User: The target is a bacterial plasmid stabilization protein: MLVEFIEPASLELDDAIEYYNLQSAGLGFNFFDEVLETINLISLFPAIWSPNSNNTRKAVLSKFPFNLIYTILEEKIFIIAVAHQHREPEYWIDRMKE
The starting design is a 94-residue minibinder: SAEEEIRRAAERARRRVEEAIEEAARAEREGDRDERVRRRLRRVAYDALAFLYIIPDLREEARRVAERYREILGDGNIRELREALRAILELLER

Predicted complex (target, then binder):
Amino acid sequence: MLVEFIEPASLELDDAIEYYNLQSAGLGFNFFDEVLETINLISLFPAIWSPNSNNTRKAVLSKFPFNLIYTILEEKIFIIAVAHQHREPEYWIDRMKE
Amino acid sequence: SAEEEIRRAAERARRRVEEAIEEAARAEREGDRDERVRRRLRRVAYDALAFLYIIPDLREEARRVAERYREILGDGNIRELREALRAILELLER
Repeated sequence: MLVEFIEPASLELDDAIEYYNLQSAGLGFNFFDEVLETINLISLFPAIWSPNSNNTRKAVLSKFPFNLIYTILEEKIFIIAVAHQHREPEYWIDRMKE
Repeated sequence: SAEEEIRRAAERARRRVEEAIEEAARAEREGDRDERVRRRLRRVAYDALAFLYIIPDLREEARRVAERYREILGDGNIRELREALRAILELLER
């Protein structure tokens, strides 16, 4: 199943990669690599993570304190947030209206 | 169909990468070193690599391109980012 990032999520991905690269050279790429593996898994098994609120699902990264918030619409998967675990829950909710 | 949806997504990805390459070329000609331009170029590259990664026939090559350009995708200048985007475009044209 096809996976696409909405623009706010794409920005969050870029910000997280840059943040980790500032912490240690190459760490941002390790973060990106885990994101790639996670979206591949979501693409193969869209329902692998349990439903969350508001027609979303939360894929949990194992090596980094981030979640991918995604929704399934018309045989496509949209990543709506690349969310740090300490962010306010459902801060991305307004993105569902757009 | 799933095949048709993948084709349309690939066409969209190709267009975005082509537009980013053109933006990079413009910025180089004008001497623009705005971090916002570099950030946009990186974002397009990451999104395109993520798309390629879910395609089984292209996943290994997408991973190799991402590894080959990992430093550029983190801290490269506009010219270097344009080079990375051209490599990604080549995969999208397959």
Where do they meet?

Advisor: All structures here come from models, and every effect on binding is calculated from them rather than measured. The binder's second helix lies across two target helices, which offer hydrophobic residues such as Ile17, Phe32 and Leu36 beside the acidic Glu7, Asp14 and Glu18. Its first helix meets the target's N-terminal segment and Lys76, while its third passes over target Phe29 and Asn40.

User: Each candidate makes a replacement in the binder and is compared with the best design so far. What does Arg43→His do, in the second helix?

Advisor: Computed binding goes down, so the starting design stays. Arg43 forms a salt bridge with target Glu7 and rests against Ser10 and Leu11. Histidine keeps the packing and adds Asp14, but loses the bridge. A shorter, mostly neutral side chain probably suits these acidic surroundings less well.

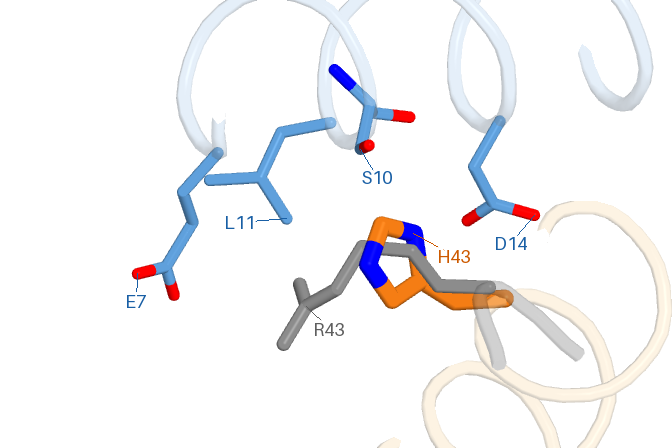
Arg43→His beside target Glu7, Ser10, Leu11 and Asp14, with the old side chain gray, the new one orange and target residues blue. In every panel, a dashed line is a polar contact in that particular model; the text counts only contacts that most of the models share.

User: What about Ala50→Tyr, further along that helix?

Advisor: The calculation disfavors it, and alanine stays. Ala50 only grazes target Phe5, Leu36 and Ile39. With tyrosine, the complex has no reliably predicted arrangement, so its contacts are unknown. The gap may be too small for a ring.

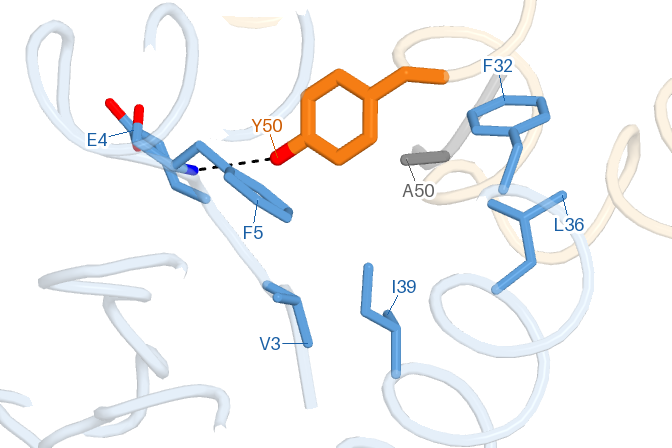
Ala50→Tyr with target Phe5, Phe32, Leu36 and Ile39.

User: And Glu67→Asp, in the third helix?

Advisor: Computed binding holds about level, so glutamate remains. Glu67 lies against target Phe29, which the shorter aspartate hardly reaches. Meanwhile, binder Arg43 moves its salt bridge from target Glu7 to Asp14. The Phe29 contact seems to matter little from this position.

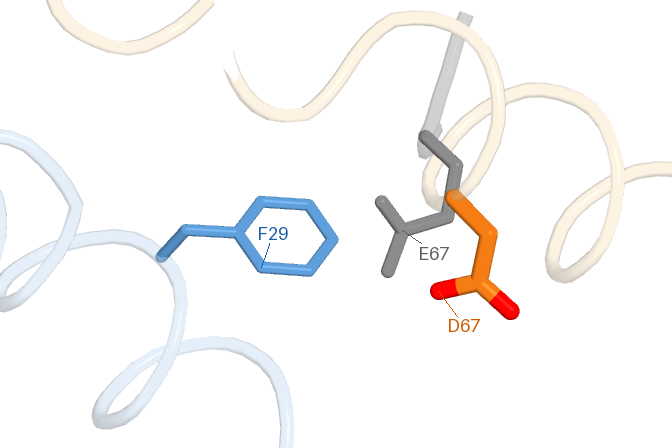
Glu67→Asp next to target Phe29.

User: How does Tyr46→Phe fare, in the middle of the second helix?

Advisor: The calculation has no real preference, and tyrosine is kept. Tyr46 sits against target Asp14, Ile17 and Phe32. Phenylalanine, lacking the hydroxyl, lets go of Asp14 but holds the hydrophobic pair, which suggests that they are the more important partners.

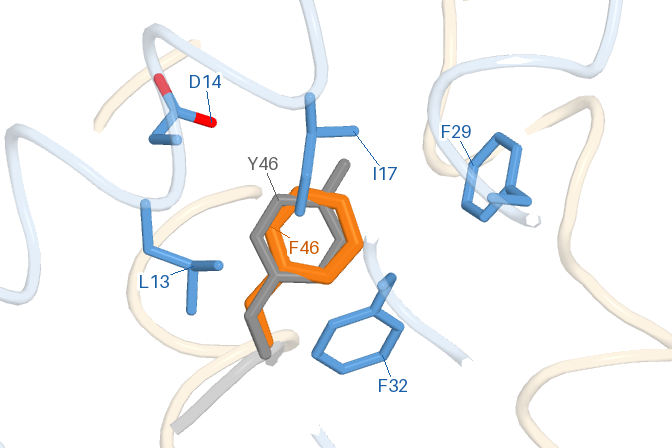
Tyr46→Phe among target Asp14, Ile17 and Phe32.

User: What happens with Arg42→His, one helical turn earlier?

Advisor: Predicted binding is much the same, and the replacement is not adopted. Arg42 forms salt bridges with target Asp14 and Glu18, whereas histidine offers a hydrogen bond to Asp14. Binder Arg39 already pairs with Glu18, which may make the lost charge easier to spare.

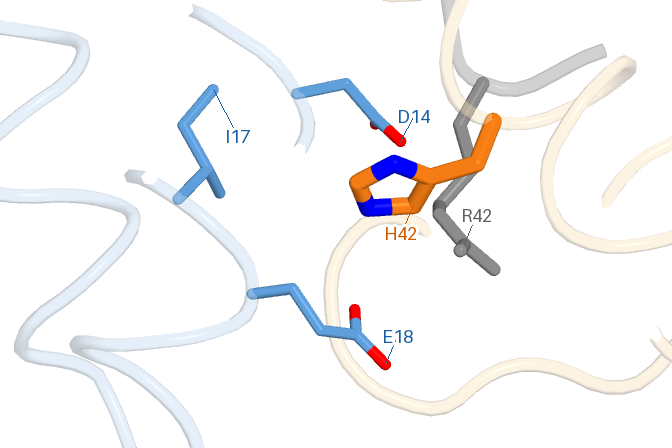
Arg42→His facing target Asp14 and Glu18.

User: Does Leu49→Phe, also in the second helix, change anything?

Advisor: Computed binding barely moves, so leucine stays. Both side chains press against target Phe32, and the ring finds no new partner. Elsewhere, binder Glu5 loses its salt bridge to target Lys76. Either hydrophobic residue appears adequate here.

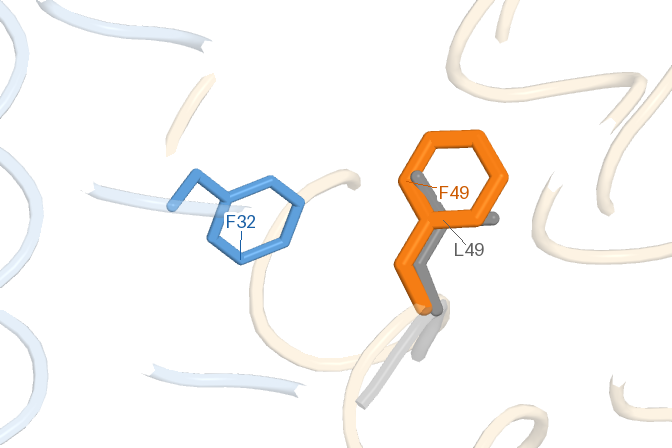
Leu49→Phe beside target Phe32.

User: What of Tyr53→Phe, toward the end of that helix?

Advisor: It is predicted to leave binding about where it is, and tyrosine remains. Tyr53 spreads over target Leu36, Glu37 and Asn40. Phenylalanine gives up Glu37 but still covers the others, so the hydroxyl looks dispensable.

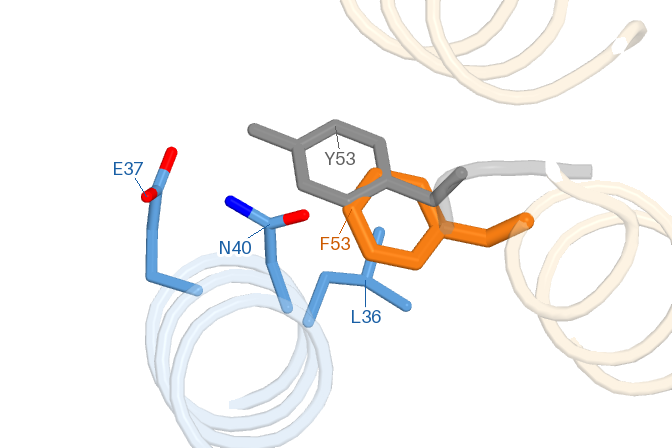
Tyr53→Phe with target Leu36, Glu37 and Asn40.

User: Back at position 46, how about Tyr46→Trp?

Advisor: The calculation rates it about equal, so the starting design still stands. Tryptophan keeps target Ile17 and Phe32, trading Asp14 for Phe29. The binder shifts, bringing its Asp47 near the like-charged target Asp14 and breaking the salt bridge from its Arg12 to target Glu4. These changes may offset any benefit of the larger ring.

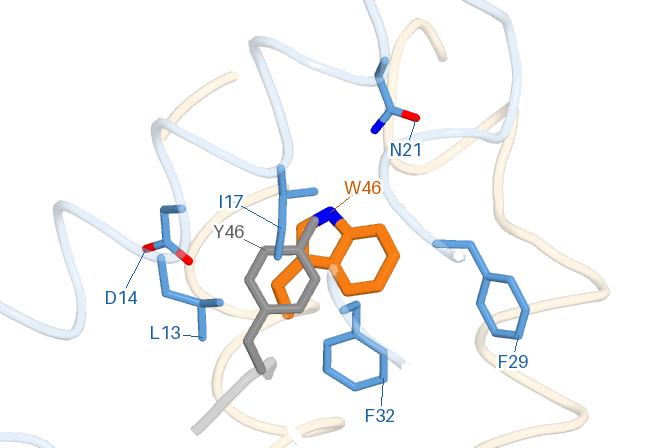
Tyr46→Trp among target Asp14, Ile17, Phe29 and Phe32.

User: What does Ala2→Glu do, at the start of the first helix?

Advisor: Computed binding goes up, and this becomes the best design so far. Ala2 has no stable contact with the target, and glutamate merely brushes target Met1, which hardly explains the gain. A negative charge can stabilize a helix's N-terminal end. An unfavorable approach of binder Glu35 to target Glu18 also disappears, though neither is an established cause.

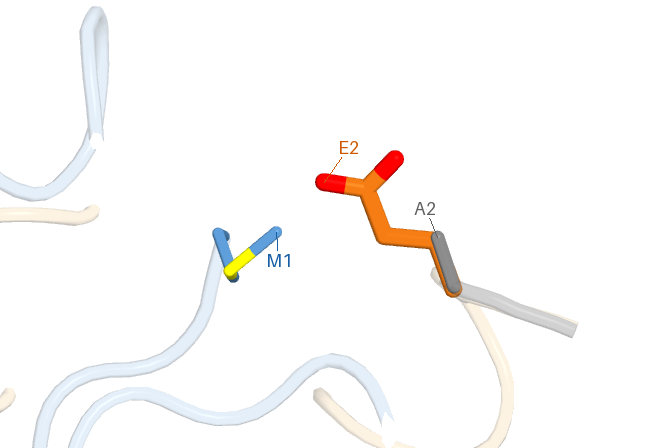
Ala2→Glu near target Met1.

User: With Glu2 in place, what about Ala66→Asn in the third helix?

Advisor: This is favored by the calculation, and Asn66 is carried forward with Glu2. Alanine touches target Phe29, while asparagine lies against Phe32 and hydrogen bonds to Asp33. Binder Glu71 also takes over from Glu67 against Phe29. The small amide plausibly suits a spot where an aromatic surface borders an acid.

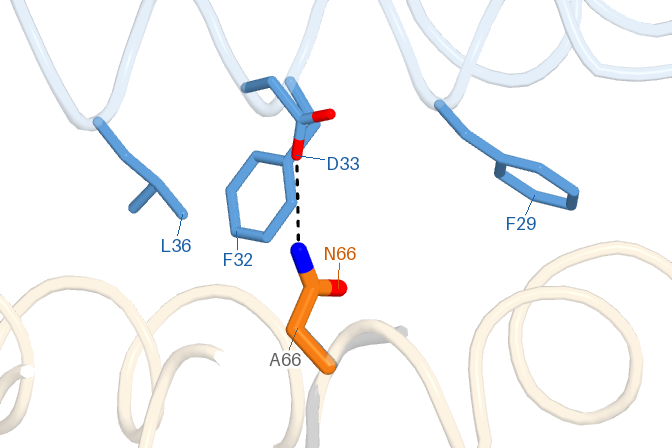
Ala66→Asn with target Phe29, Phe32 and Asp33.

User: How does Tyr46→Ile compare with that design?

Advisor: It is predicted to diminish binding, so tyrosine stays. Isoleucine retains tyrosine's contacts with target Ile17 and Phe32 and adds Leu13, so its partners alone don't explain the drop. Perhaps a short, branched side chain covers this patch less well than a ring.

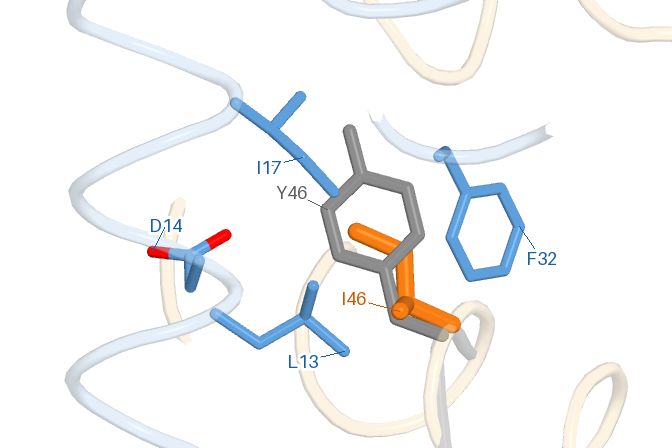
Tyr46→Ile among target Leu13, Ile17 and Phe32.

User: And Arg43→Ala?

Advisor: Down goes computed binding, and arginine is retained. Alanine cannot make the salt bridge to target Glu7 and only skims Ser10, Leu11 and Asp14. Removing both charge and reach probably leaves this stretch of target helix poorly covered.

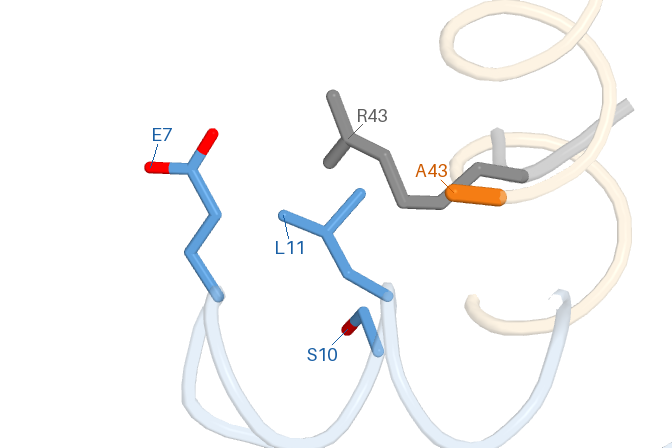
Arg43→Ala opposite target Glu7, Ser10 and Leu11.

User: What about Glu2→Asp?

Advisor: The predicted effect is negligible, and Glu2 remains. Aspartate loses even the faint touch on target Met1. Since the two acids perform alike, their shared charge may matter more than that contact.

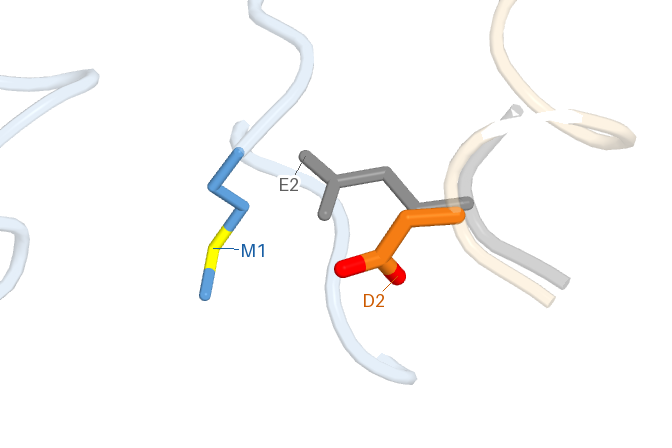
Glu2→Asp near target Met1.

User: What does the calculation make of Tyr46→Arg?

Advisor: It comes out about even, so tyrosine stays. Arginine keeps the packing against target Ile17 and Phe32 and adds a salt bridge to Asp14, while binder Leu49 loses touch with Phe32. Its long chain and flat tip can apparently stand in for a ring, with a reach that isoleucine lacks.

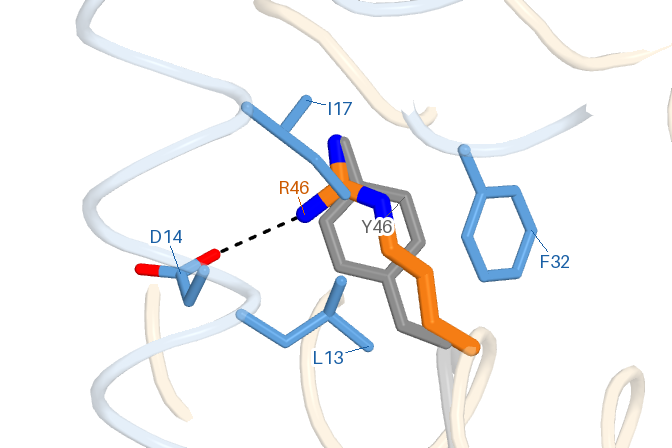
Tyr46→Arg among target Asp14, Ile17 and Phe32.

User: And Gly74→Lys, at the end of the third helix?

Advisor: The replacement is predicted to boost binding, and it joins Glu2 and Asn66 in the best design so far. Glycine scarcely meets target Phe29, whereas lysine extends across both Phe29 and Asn21. Its hydrocarbon stem probably supplies the useful packing. The gain comes even though binder Arg43 loses its salt bridge to target Glu7.

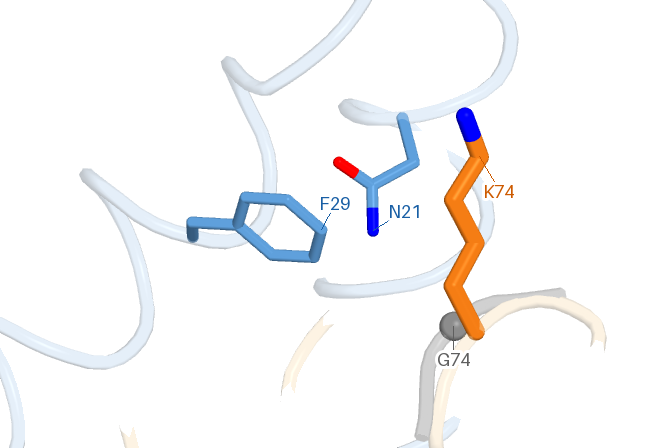
Gly74→Lys beside target Asn21 and Phe29.

User: On that background, how does Tyr53→Val do?

Advisor: Valine is disfavored by the calculation and is not kept. Here Tyr53 covers target Leu36, Glu37 and Asn40 and hydrogen bonds to Glu37, but valine reaches only Leu36. Because phenylalanine is tolerated, losing the ring's broad surface is a likelier cause than losing the hydroxyl.

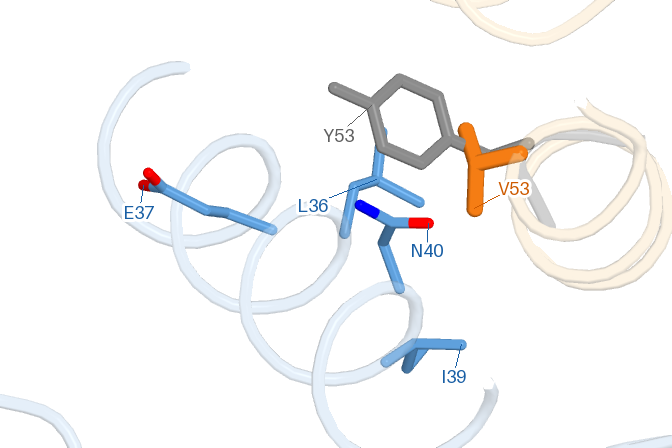
Tyr53→Val with target Leu36, Glu37 and Asn40.

User: What about Arg70→Lys, in the third helix?

Advisor: Computed binding goes down, so arginine stays. Arg70 rests on target Phe29 and, in this design, forms a salt bridge with Asp33. Lysine keeps only the Phe29 contact, and binder Asn66 also loses its hydrogen bond to Asp33. Arginine's longer, broader head seems to support this arrangement in a way that charge alone does not.

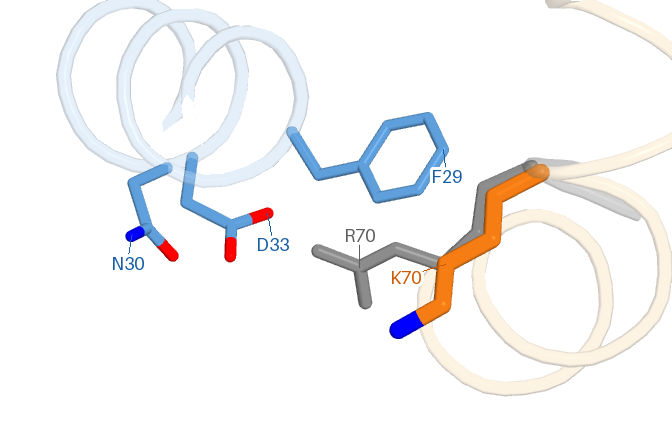
Arg70→Lys near target Phe29 and Asp33.

User: And Arg43→Phe?

Advisor: It is strongly disfavored by the calculation, and arginine remains. By now Arg43 lies against target Ser10, Leu11 and Asp14 without the Glu7 bridge. Phenylalanine touches the same residues plus Glu7, while binder Glu5 loses its bridge to target Lys76. A rigid, nonpolar ring between acids probably shields them from water without offering a charge in return.

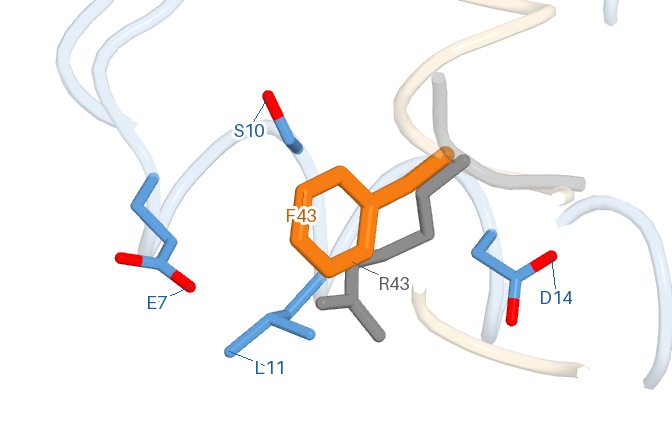
Arg43→Phe among target Glu7, Ser10, Leu11 and Asp14.

User: Which design is best overall?

Advisor: The one carrying Ala2→Glu/Ala66→Asn/Gly74→Lys. Its computed binding is far above that of the starting design, and its interface is modelled with confidence.
Its sequence is: SEEEEIRRAAERARRRVEEAIEEAARAEREGDRDERVRRRLRRVAYDALAFLYIIPDLREEARRVNERYREILKDGNIRELREALRAILELLER

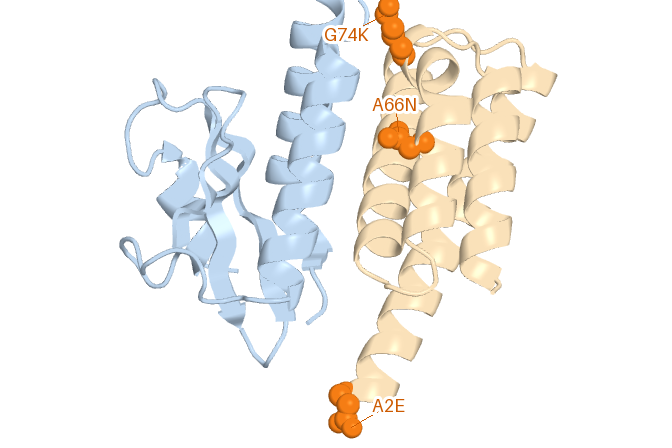
The final complex, with the target pale blue, the binder pale orange and side chains that differ from the start as orange spheres.

User: What does this target want from a binder?

Advisor: Along the binder's second helix, the predictions favor positive charge toward the target's acidic stretch. Arginine at 43 is preferred over histidine, alanine and especially phenylalanine, even though its bridge to target Glu7 comes and goes. Binder Arg39 and Arg42 pair with target Asp14 and Glu18, though histidine is tolerated at 42.

Over the hydrophobic surface, they favor an aromatic residue or arginine at binder position 46, against target Ile17 and Phe32, and a ring at 53, over target Leu36 and Asn40. Leucine or phenylalanine serves at 49, and alanine is preferred to tyrosine at 50. Binder Ile54, Asp47 and Arg59 also engage the target but are untested.

In the third helix, the predictions favor asparagine at 66 and arginine at 70, both engaging target Asp33, with lysine at 74 reaching target Asn21 and Phe29. An acid at binder position 2 is also favored, for uncertain reasons. They argue against short, branched side chains at 46 and 53, lysine at 70, a bulky ring at 50 and, most strongly, a nonpolar ring at 43.